User: What is the starting design, and how does it sit on its target?
Target, a response regulator from Deinococcus sonorensis: MLSAPDLLLVEDNNATGTLILSALSYVTPAPRCQIVPSGEAALSVLSAAEGPAQWPRLIVLDLILPGMSGFSLLRHLSDHPQLCRIPVVVLSVSHAEDDILASYKGYASSYLVKPHTFDDWVHMFQALLDFWLRTATLVPRRL
Starting binder: SLEEAVKFYFESNLELIKKDPDLFLENLLHNVKYMNPEGKEILKKVVDYVAPYMPDKEKYEEFKKEILSQ

In silico complex, binder last:
């Protein structure tokens, strides 16, 4: 079985990761999600992929990460000649205008503020995945 | 529906649309480059949804012109 995840989640907080996985279980169709705890781990997973068929279809990243910042990860992906095709959504607690603008200057596909209720998490992910996995299917899948 | 998903995408970017519509357009055109044809058509169909949030009519018309040309 050589299927890539639908979603790569870059999130170091276990409680947030558990919450997101639970919310994703209510999304239809439920995506395959891989969680990595750092920008370095995300790059390692992406570098190990042998081509677009093994890439995630969407990356969701937290700006606040140990080690490599979310902004640094975002820039690395946007500057990469092939990985730049994978949409990257920033998911953050920050409402700061500077964080939002910096994310878009790094070619983030969207900036979303972490919602407060479980139902809002489910609705957010349903809409997000409907758009990026069904409307904007950017990376071809083979095999 | 896919129309609702595209409207959500616009709604998730409303602060950027208000503050810096040129940056939003640049970002969106980057994403549209790789969008499947059905996605592009839906985007064109609902583009008027952003009109109330644009800073002025001229910015909206420039934005709409670029999207419709995709």
């Amino acid at each position: 079985m050589l299927s890539a995840p639908d979603l790569l989640l870059v999130e170091d907080n276990n409680a947030t990761g558990t919450l997101i996985l639970s919310a994703l279980s209510y999304v239809t169709p439920a995506p395959r999600c891989q969680i990595v705890p750092s920008g370095e781990a995300a790059l390692s997973v992406l570098s190990a992929a042998e081509g677009p068929a093994q890439w995630p279809r969407l990356i969701v990243l937290d700006l606040i990460l140990p080690g490599m910042s979310g902004f640094s990860l975002l820039r690395h992906l946007s500057d990469h000649p092939q990985l730049c095709r994978i949409p990257v959504v920033v998911l953050s607690v920050s409402h700061a205008e500077d964080d939002i603008l910096a994310s878009y200057k790094g070619y983030a596909s969207s900036y979303l503020v972490k919602p407060h209720t479980f139902d809002d998490w489910v609705h957010m992910f349903q809409a997000l995945l409907d758009f990026w996995l069904r409307t904007a299917t950017l990376v071809p899948r083979r095999l | 529906s896919l129309e609702e998903a595209v409207k959500f995408y616009f709604e998730s970017n409303l602060e950027l649309i208000k503050k810096d519509p040129d940056l939003f357009l640049e970002n969106l055109l980057h994403n549209v480059k790789y969008m499947n044809p059905e996605g592009k058509e839906i985007l064109k169909k609902v583009v008027d949804y952003v009109a109330p949030y644009m800073p002025d009519k001229e910015k909206y018309e420039e934005f709409k012109k670029e999207i419709l040309s995709q």

Advisor: This 70-residue minibinder lays two helices and a loop across the target. Helix 1 touches Glu97, Tyr104, Phe131 and Trp132, helix 2 runs past Tyr107 toward Arg85, and the loop meets Thr135 and Ala136. Here, residues numbered above 70 are always the target's, and the rest are the binder's. All structures and binding effects are model predictions, with no assay behind them.

User: The first step combines A5V, Y9L and N27V. Ala5 and Tyr9 touch Phe131, Tyr9 also meets Trp132, and Asn27 bonds to the backbone of Tyr104 and Ala108. What happens?

Advisor: Predicted affinity is lower, and the model cannot place the binder reliably. Losing Tyr9's ring may matter, but the substitutions cannot be separated. The start remains the working design, the basis for each step until something improves on it.

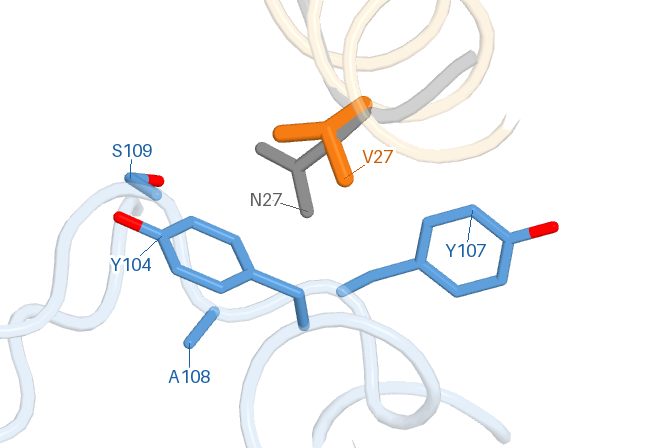
N27V near Tyr104, Tyr107 and Ala108, with the old side chain gray, the new one orange and target residues blue. Here and below, any dashes link polar atoms that lie close in one sampled model; the text follows the consensus of the predictions, so the two can differ.

User: What about L23K in helix 2, where leucine rests on Tyr104 and Lys105?

Advisor: Computed binding is about the same, so leucine stays. Lysine retains only Tyr104, perhaps using its hydrocarbon stem much as leucine would.

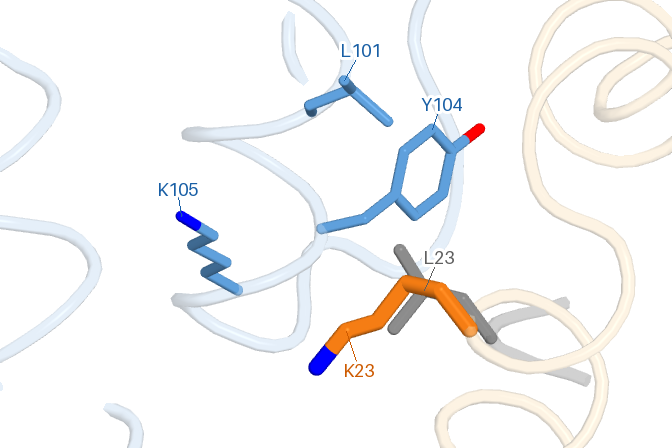
L23K beside Leu101, Tyr104 and Lys105.

User: Lys19 in helix 1 forms a salt bridge with Glu97. How does K19R fare?

Advisor: Predicted affinity hardly changes, and lysine is retained. Arginine makes the same bridge, suggesting that either positive side chain serves.

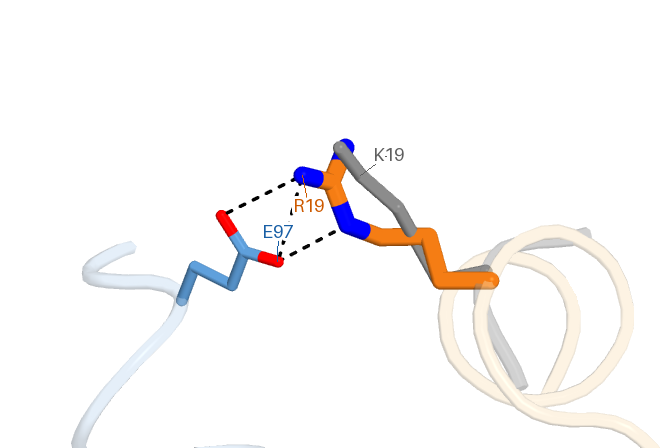
K19R opposite Glu97.

User: And H30R, where histidine in helix 2 leans on Tyr107?

Advisor: This is predicted to boost binding and joins the working design. Arginine still lies against Tyr107 and adds a hydrogen bond to its backbone. Its longer reach probably helps, although Asn27 loses some contacts.

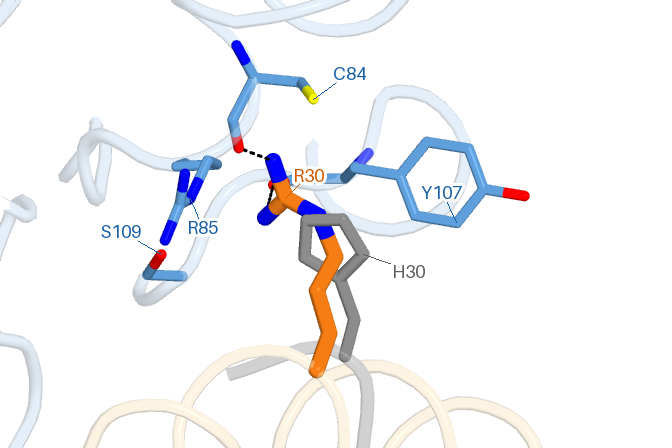
H30R with Cys84, Arg85 and Tyr107.

User: Phe8 in helix 1 covers Leu112, Met124 and Ala127. What does F8Q do?

Advisor: Computed binding goes down, so Phe8 stays. Glutamine reaches only Ala127, and a polar amide is probably a poor cover for this hydrophobic patch.

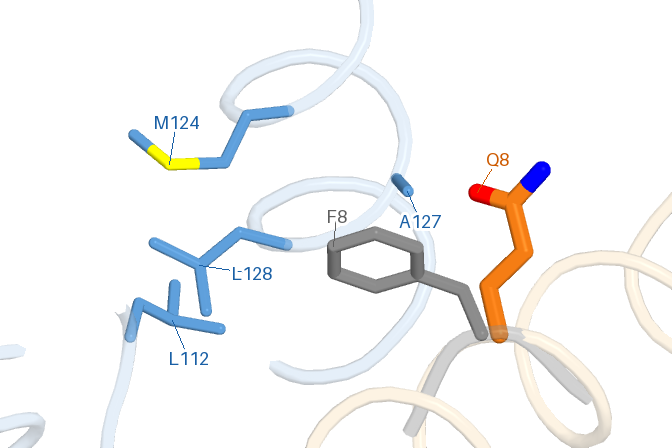
F8Q among Leu112, Met124, Ala127 and Leu128.

User: Next is M35Y in the loop, where methionine touches Phe131, Thr135 and Ala136.

Advisor: The variant is expected to be a weaker binder and is dropped. Tyrosine meets Trp132, Ala136 and Leu138, while the binder shifts and helix 1 loses some contacts. A rigid ring may fit less easily than flexible methionine.

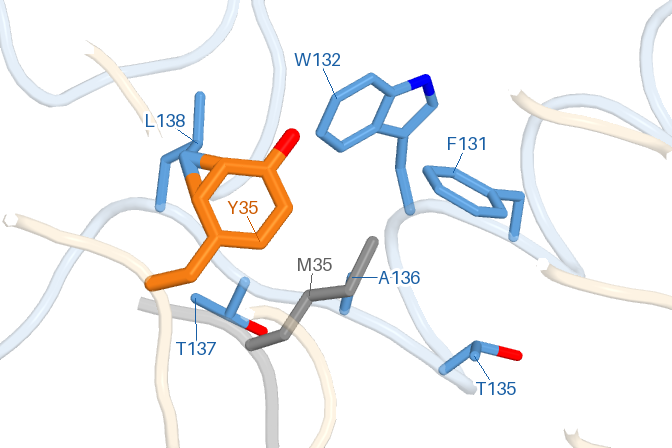
M35Y near Phe131, Trp132, Ala136 and Leu138.

User: How about Y9V, N27I and N36Q? Tyr9 lies on Phe131 and Trp132, while Asn27 and Asn36 bond to the backbone at Tyr104 and Arg134, respectively.

Advisor: The predicted loss is large, and none is kept. No reliable pose emerges. Both steps that replace Tyr9 and Asn27 together end this way, casting suspicion on those positions without singling out either.

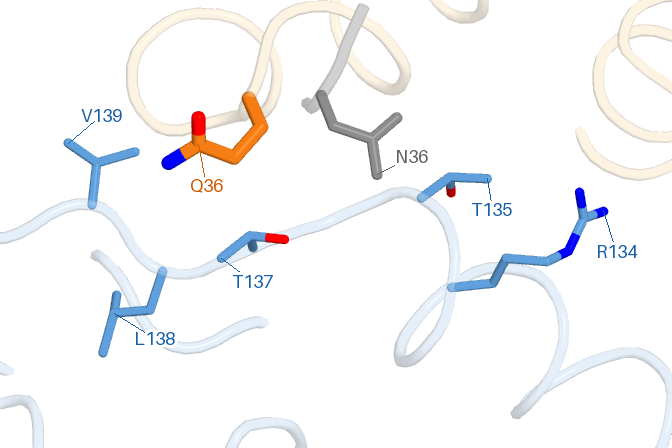
N36Q beside Arg134, Thr135 and Thr137.

User: Then come N13E, K19V and L23P. Asn13 hydrogen-bonds to Tyr104, Lys19 pairs with Glu97, and Leu23 touches Tyr104.

Advisor: Together they are predicted to diminish binding and are discarded. Glu13 adds bonds to Ser110 and Tyr111, and Pro23 still touches Tyr104, but Val19 cannot form the salt bridge. That loss, or proline straining helix 2, may outweigh the new bonds.

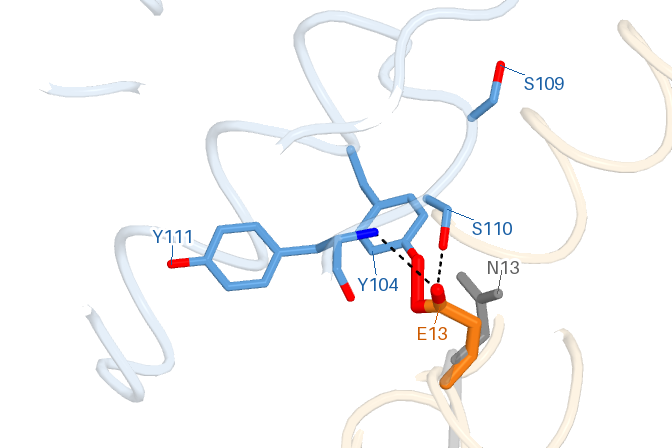
N13E with Tyr104, Ser110 and Tyr111.

User: What of S12R, N27H and N36F? These replace hydrogen bonds to Ser110, Tyr104 and Arg134, respectively.

Advisor: Predicted affinity is roughly unchanged, and the working design stands. The binder docks differently, with Arg12 at Tyr104 and Tyr107, His27 on Phe131, and Phe36 grazing Ile100 and Tyr104. This says little about their fit in the original pose.

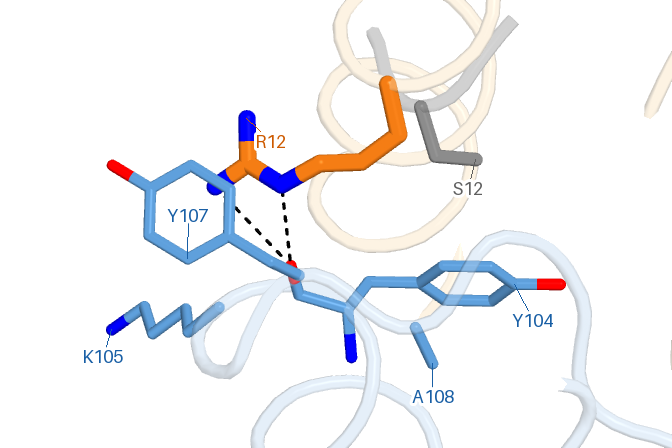
S12R near Tyr104 and Tyr107, with the old binder laid onto the new pose.

User: Now take L16I, N31R and L43F. Leu16 touches Tyr104, Asn31 touches Trp132, and Leu43 in helix 3 has no lasting target contact.

Advisor: Computed binding goes up sharply, and all three enter the working design. Ile16 keeps Tyr104. Arg31 lies against Pro87 and Trp132 and bonds to the backbone of Cys84, Arg85 and Ile86, while Phe43 reaches Phe131. Arginine suits exposed carbonyls and phenylalanine suits an aromatic neighbor, so both plausibly contribute, though neither is tested alone.

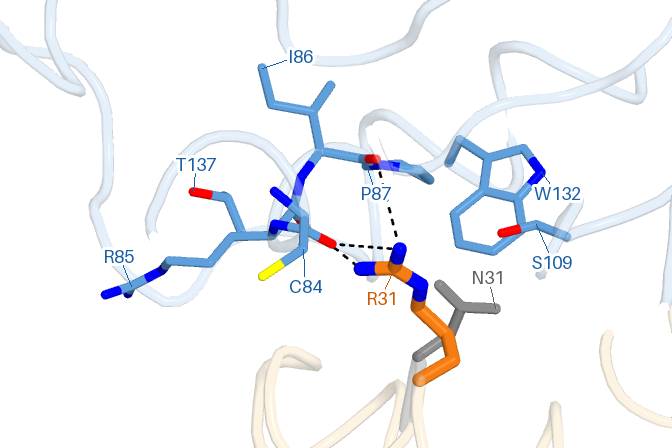
N31R with Cys84, Arg85, Ile86, Pro87 and Trp132.

User: Leu14 in helix 1 makes no steady contact with the target. What does L14K do?

Advisor: Predicted affinity is much lower, so leucine stays. Lysine makes no steady contact either, yet Phe8, Tyr9 and Arg31 lose interactions. Leu14 may support the binder's own fold, which a charge could disturb.

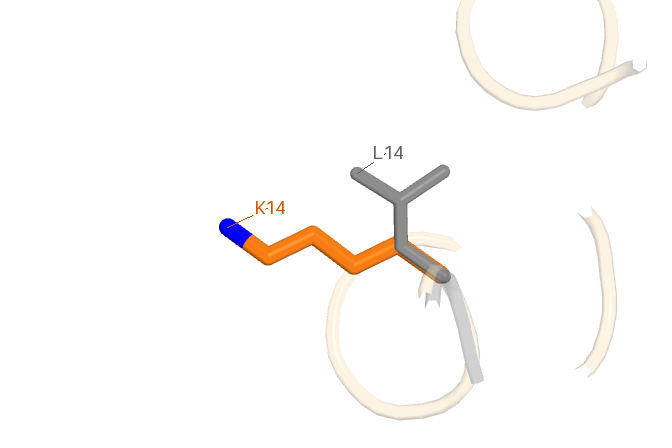
L14K, with no target residue close enough to draw.

User: Consider F8S, K33Q and N36F. Phe8 covers Ala127 and Phe131, Lys33 brushes Leu138, and Asn36 bonds to Arg134 and Thr135.

Advisor: This is expected to be a far weaker binder and is set aside. Ser8 and Gln33 lose touch with the target, and Phe36 trades its hydrogen bonds for packing on Leu138, Val139 and Pro140. Losing Phe8 probably contributes, given F8Q.

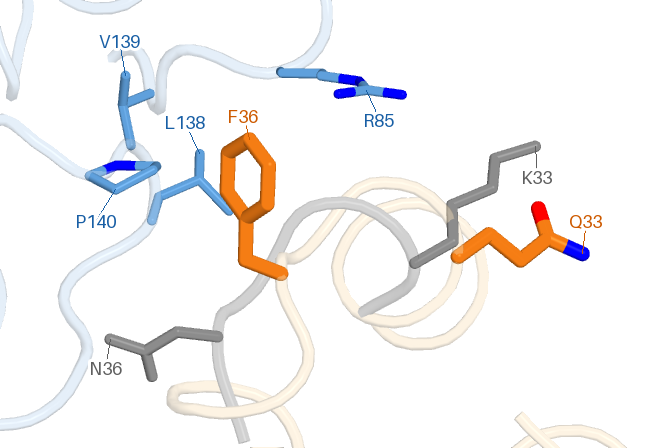
N36F and K33Q near Leu138, Val139 and Pro140, with the old binder laid onto the new pose.

User: And K19N, R31F and I42S? Lys19 pairs with Glu97, Arg31 bonds to the backbone around Arg85, and Ile42 in helix 3 rests on Phe131.

Advisor: Computed binding goes down steeply, and the working design is unchanged. Asn19 only skims Glu97, Phe31 meets Phe131 and Trp132 but cannot supply arginine's bonds, and Ser42 loses contact. Any of these could be costly.

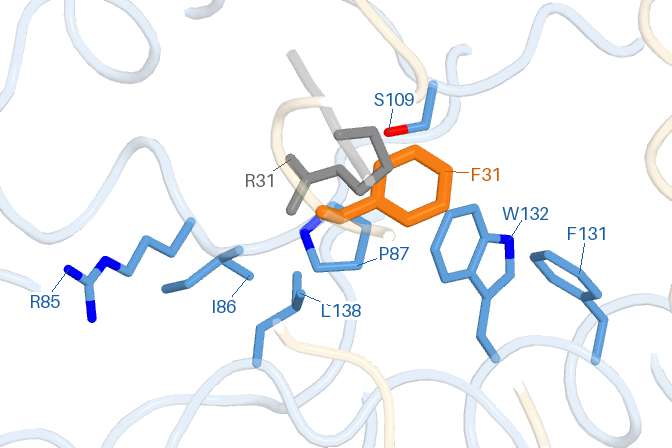
R31F among Arg85, Pro87, Phe131 and Trp132.

User: What about N27V alone? Asn27 bonds to the Tyr104 backbone and touches Tyr104 and Tyr107.

Advisor: Predicted affinity holds about level, so it is not adopted here. Valine touches both tyrosines without the bond, which therefore seems dispensable. That points more toward Tyr9 in the earlier lost poses, though the background differs.

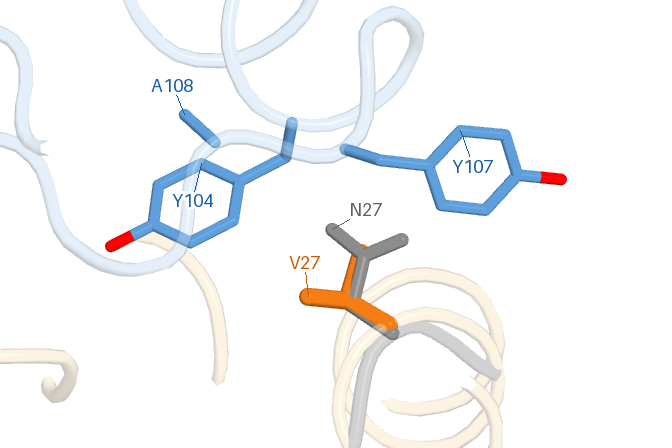
N27V beside Tyr104, Tyr107 and Ala108.

User: Next are E15D, K19E and N36H. Glu15 grazes Ile100, Lys19 bridges to Glu97, and Asn36 bonds to Arg134 and Thr135.

Advisor: A large predicted loss rules the set out. Asp15 loses contact, His36 merely touches Val139, and Glu19 puts a negative charge beside Glu97. Repulsion and the missing loop bonds are both likely causes.

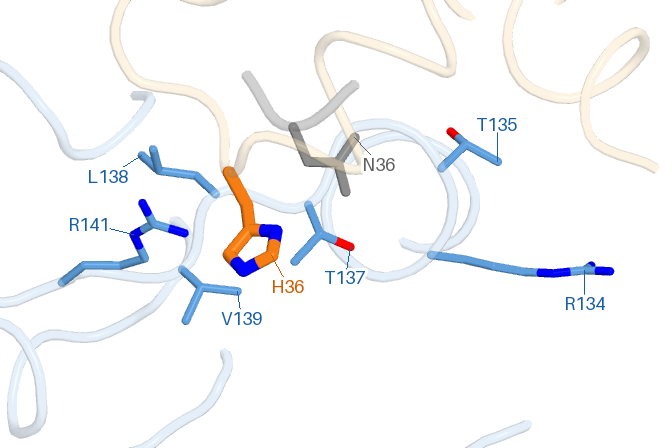
N36H near Arg134, Thr135 and Val139.

User: How do S1W, R30V and I42E fare? Ser1 barely reaches Arg134, Arg30 lies on Tyr107 and now bonds to the Ser78 backbone, and Ile42 touches Phe131.

Advisor: They are predicted to diminish binding greatly and are not carried forward. None of the new residues holds a steady contact. Valine is probably too short to replace arginine, and glutamate too polar for Phe131.

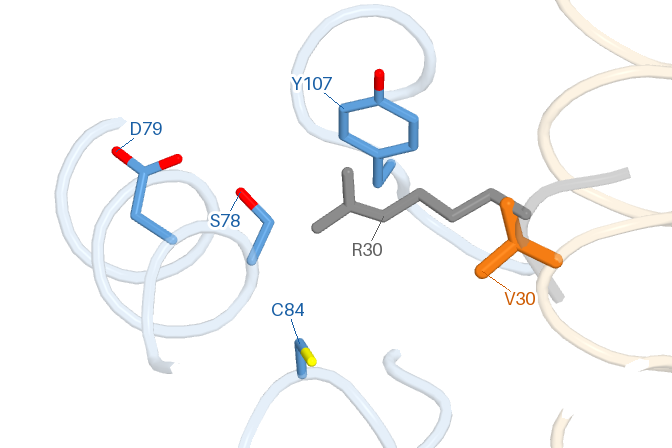
R30V with Ser78, Cys84 and Tyr107.

User: What about N13H, R30K and M35G? Asn13 bonds to Tyr104, Arg30 to Ser78, and Met35 nestles among Phe131, Trp132, Thr135 and Ala136.

Advisor: Predicted affinity is far lower, so the old residues stay. His13 touches Tyr104 but bonds to Ser109 instead, Lys30 keeps Tyr107 but loses Ser78, and Gly35 has no side chain to pack. The gap left by methionine is a plausible cause, though not isolated.

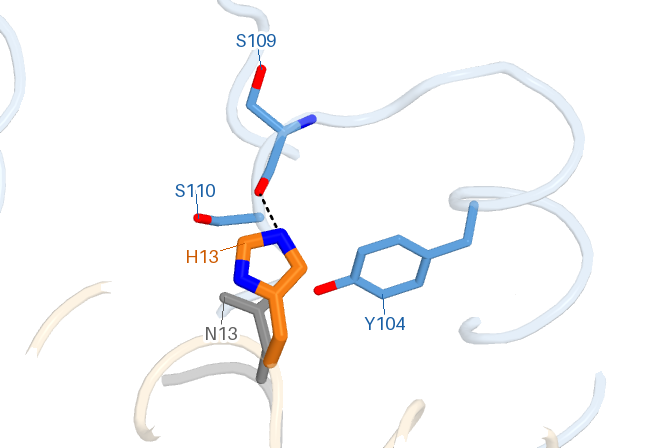
N13H beside Tyr104, Ser109 and Ser110.

User: And E15R, N27V and V47A? Glu15 skims Ile100, Asn27 sits against Tyr104 and Tyr107, and Val47 in helix 3 has no steady target contact.

Advisor: This is a predicted gain, and all three join the working design. Arg15 lies on Ile100 and bonds to the His95 backbone, Val27 keeps both tyrosines, and Ala47 stays clear of the target. Since N27V alone changes little, Arg15 is the likeliest contributor, but V47A cannot be excluded.

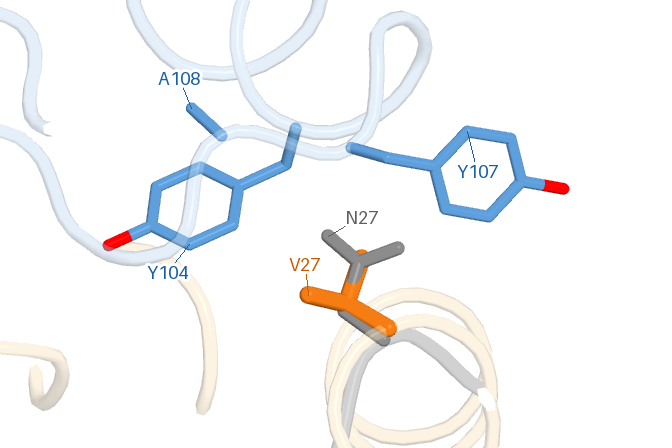
N27V against Tyr104 and Tyr107.

User: Which design is best overall?

Advisor: That last one, carrying E15R, L16I, N27V, H30R, N31R, L43F and V47A. It is expected to be a much stronger binder than the start, and its interface is modelled with confidence.
Final binder: SLEEAVKFYFESNLRIIKKDPDLFLEVLLRRVKYMNPEGKEIFKKVADYVAPYMPDKEKYEEFKKEILSQ

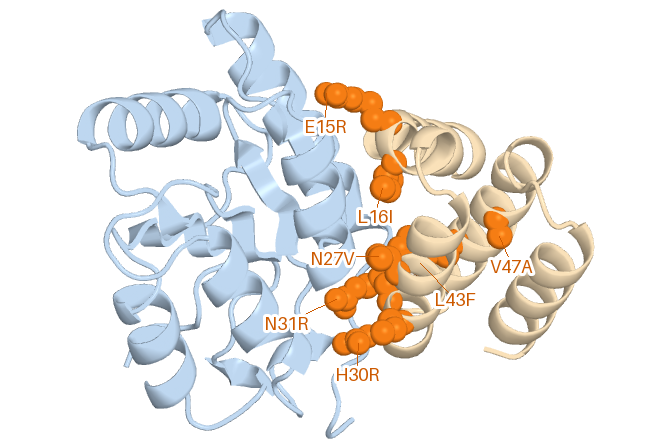
The final complex, with the target pale blue, the binder pale orange and side chains that differ from the start as orange spheres.

User: So what does this target want from a binder?

Advisor: The predictions favor hydrophobic cover around Phe131 and Trp132, from aromatics at 8, 9 and 43, flexible Met35 and Ile42. They also favor arginines at 30, 31 and probably 15, long enough to reach backbone carbonyls. A positive residue at 19 complements Glu97, while Asn13 and Asn36 supply hydrogen bonds to Tyr104 and the Thr135 region. Positions 23 and 27 appear more tolerant, accepting lysine and valine respectively.

The predictions argue against polar residues at 8 or 42, a negative charge at 19, a short side chain at 30, tyrosine or glycine at 35, and lysine in place of Leu14. Evidence is firmest at 8, 14, 30 and 35, where single substitutions change predicted binding; most of the rest is inferred from combined ones.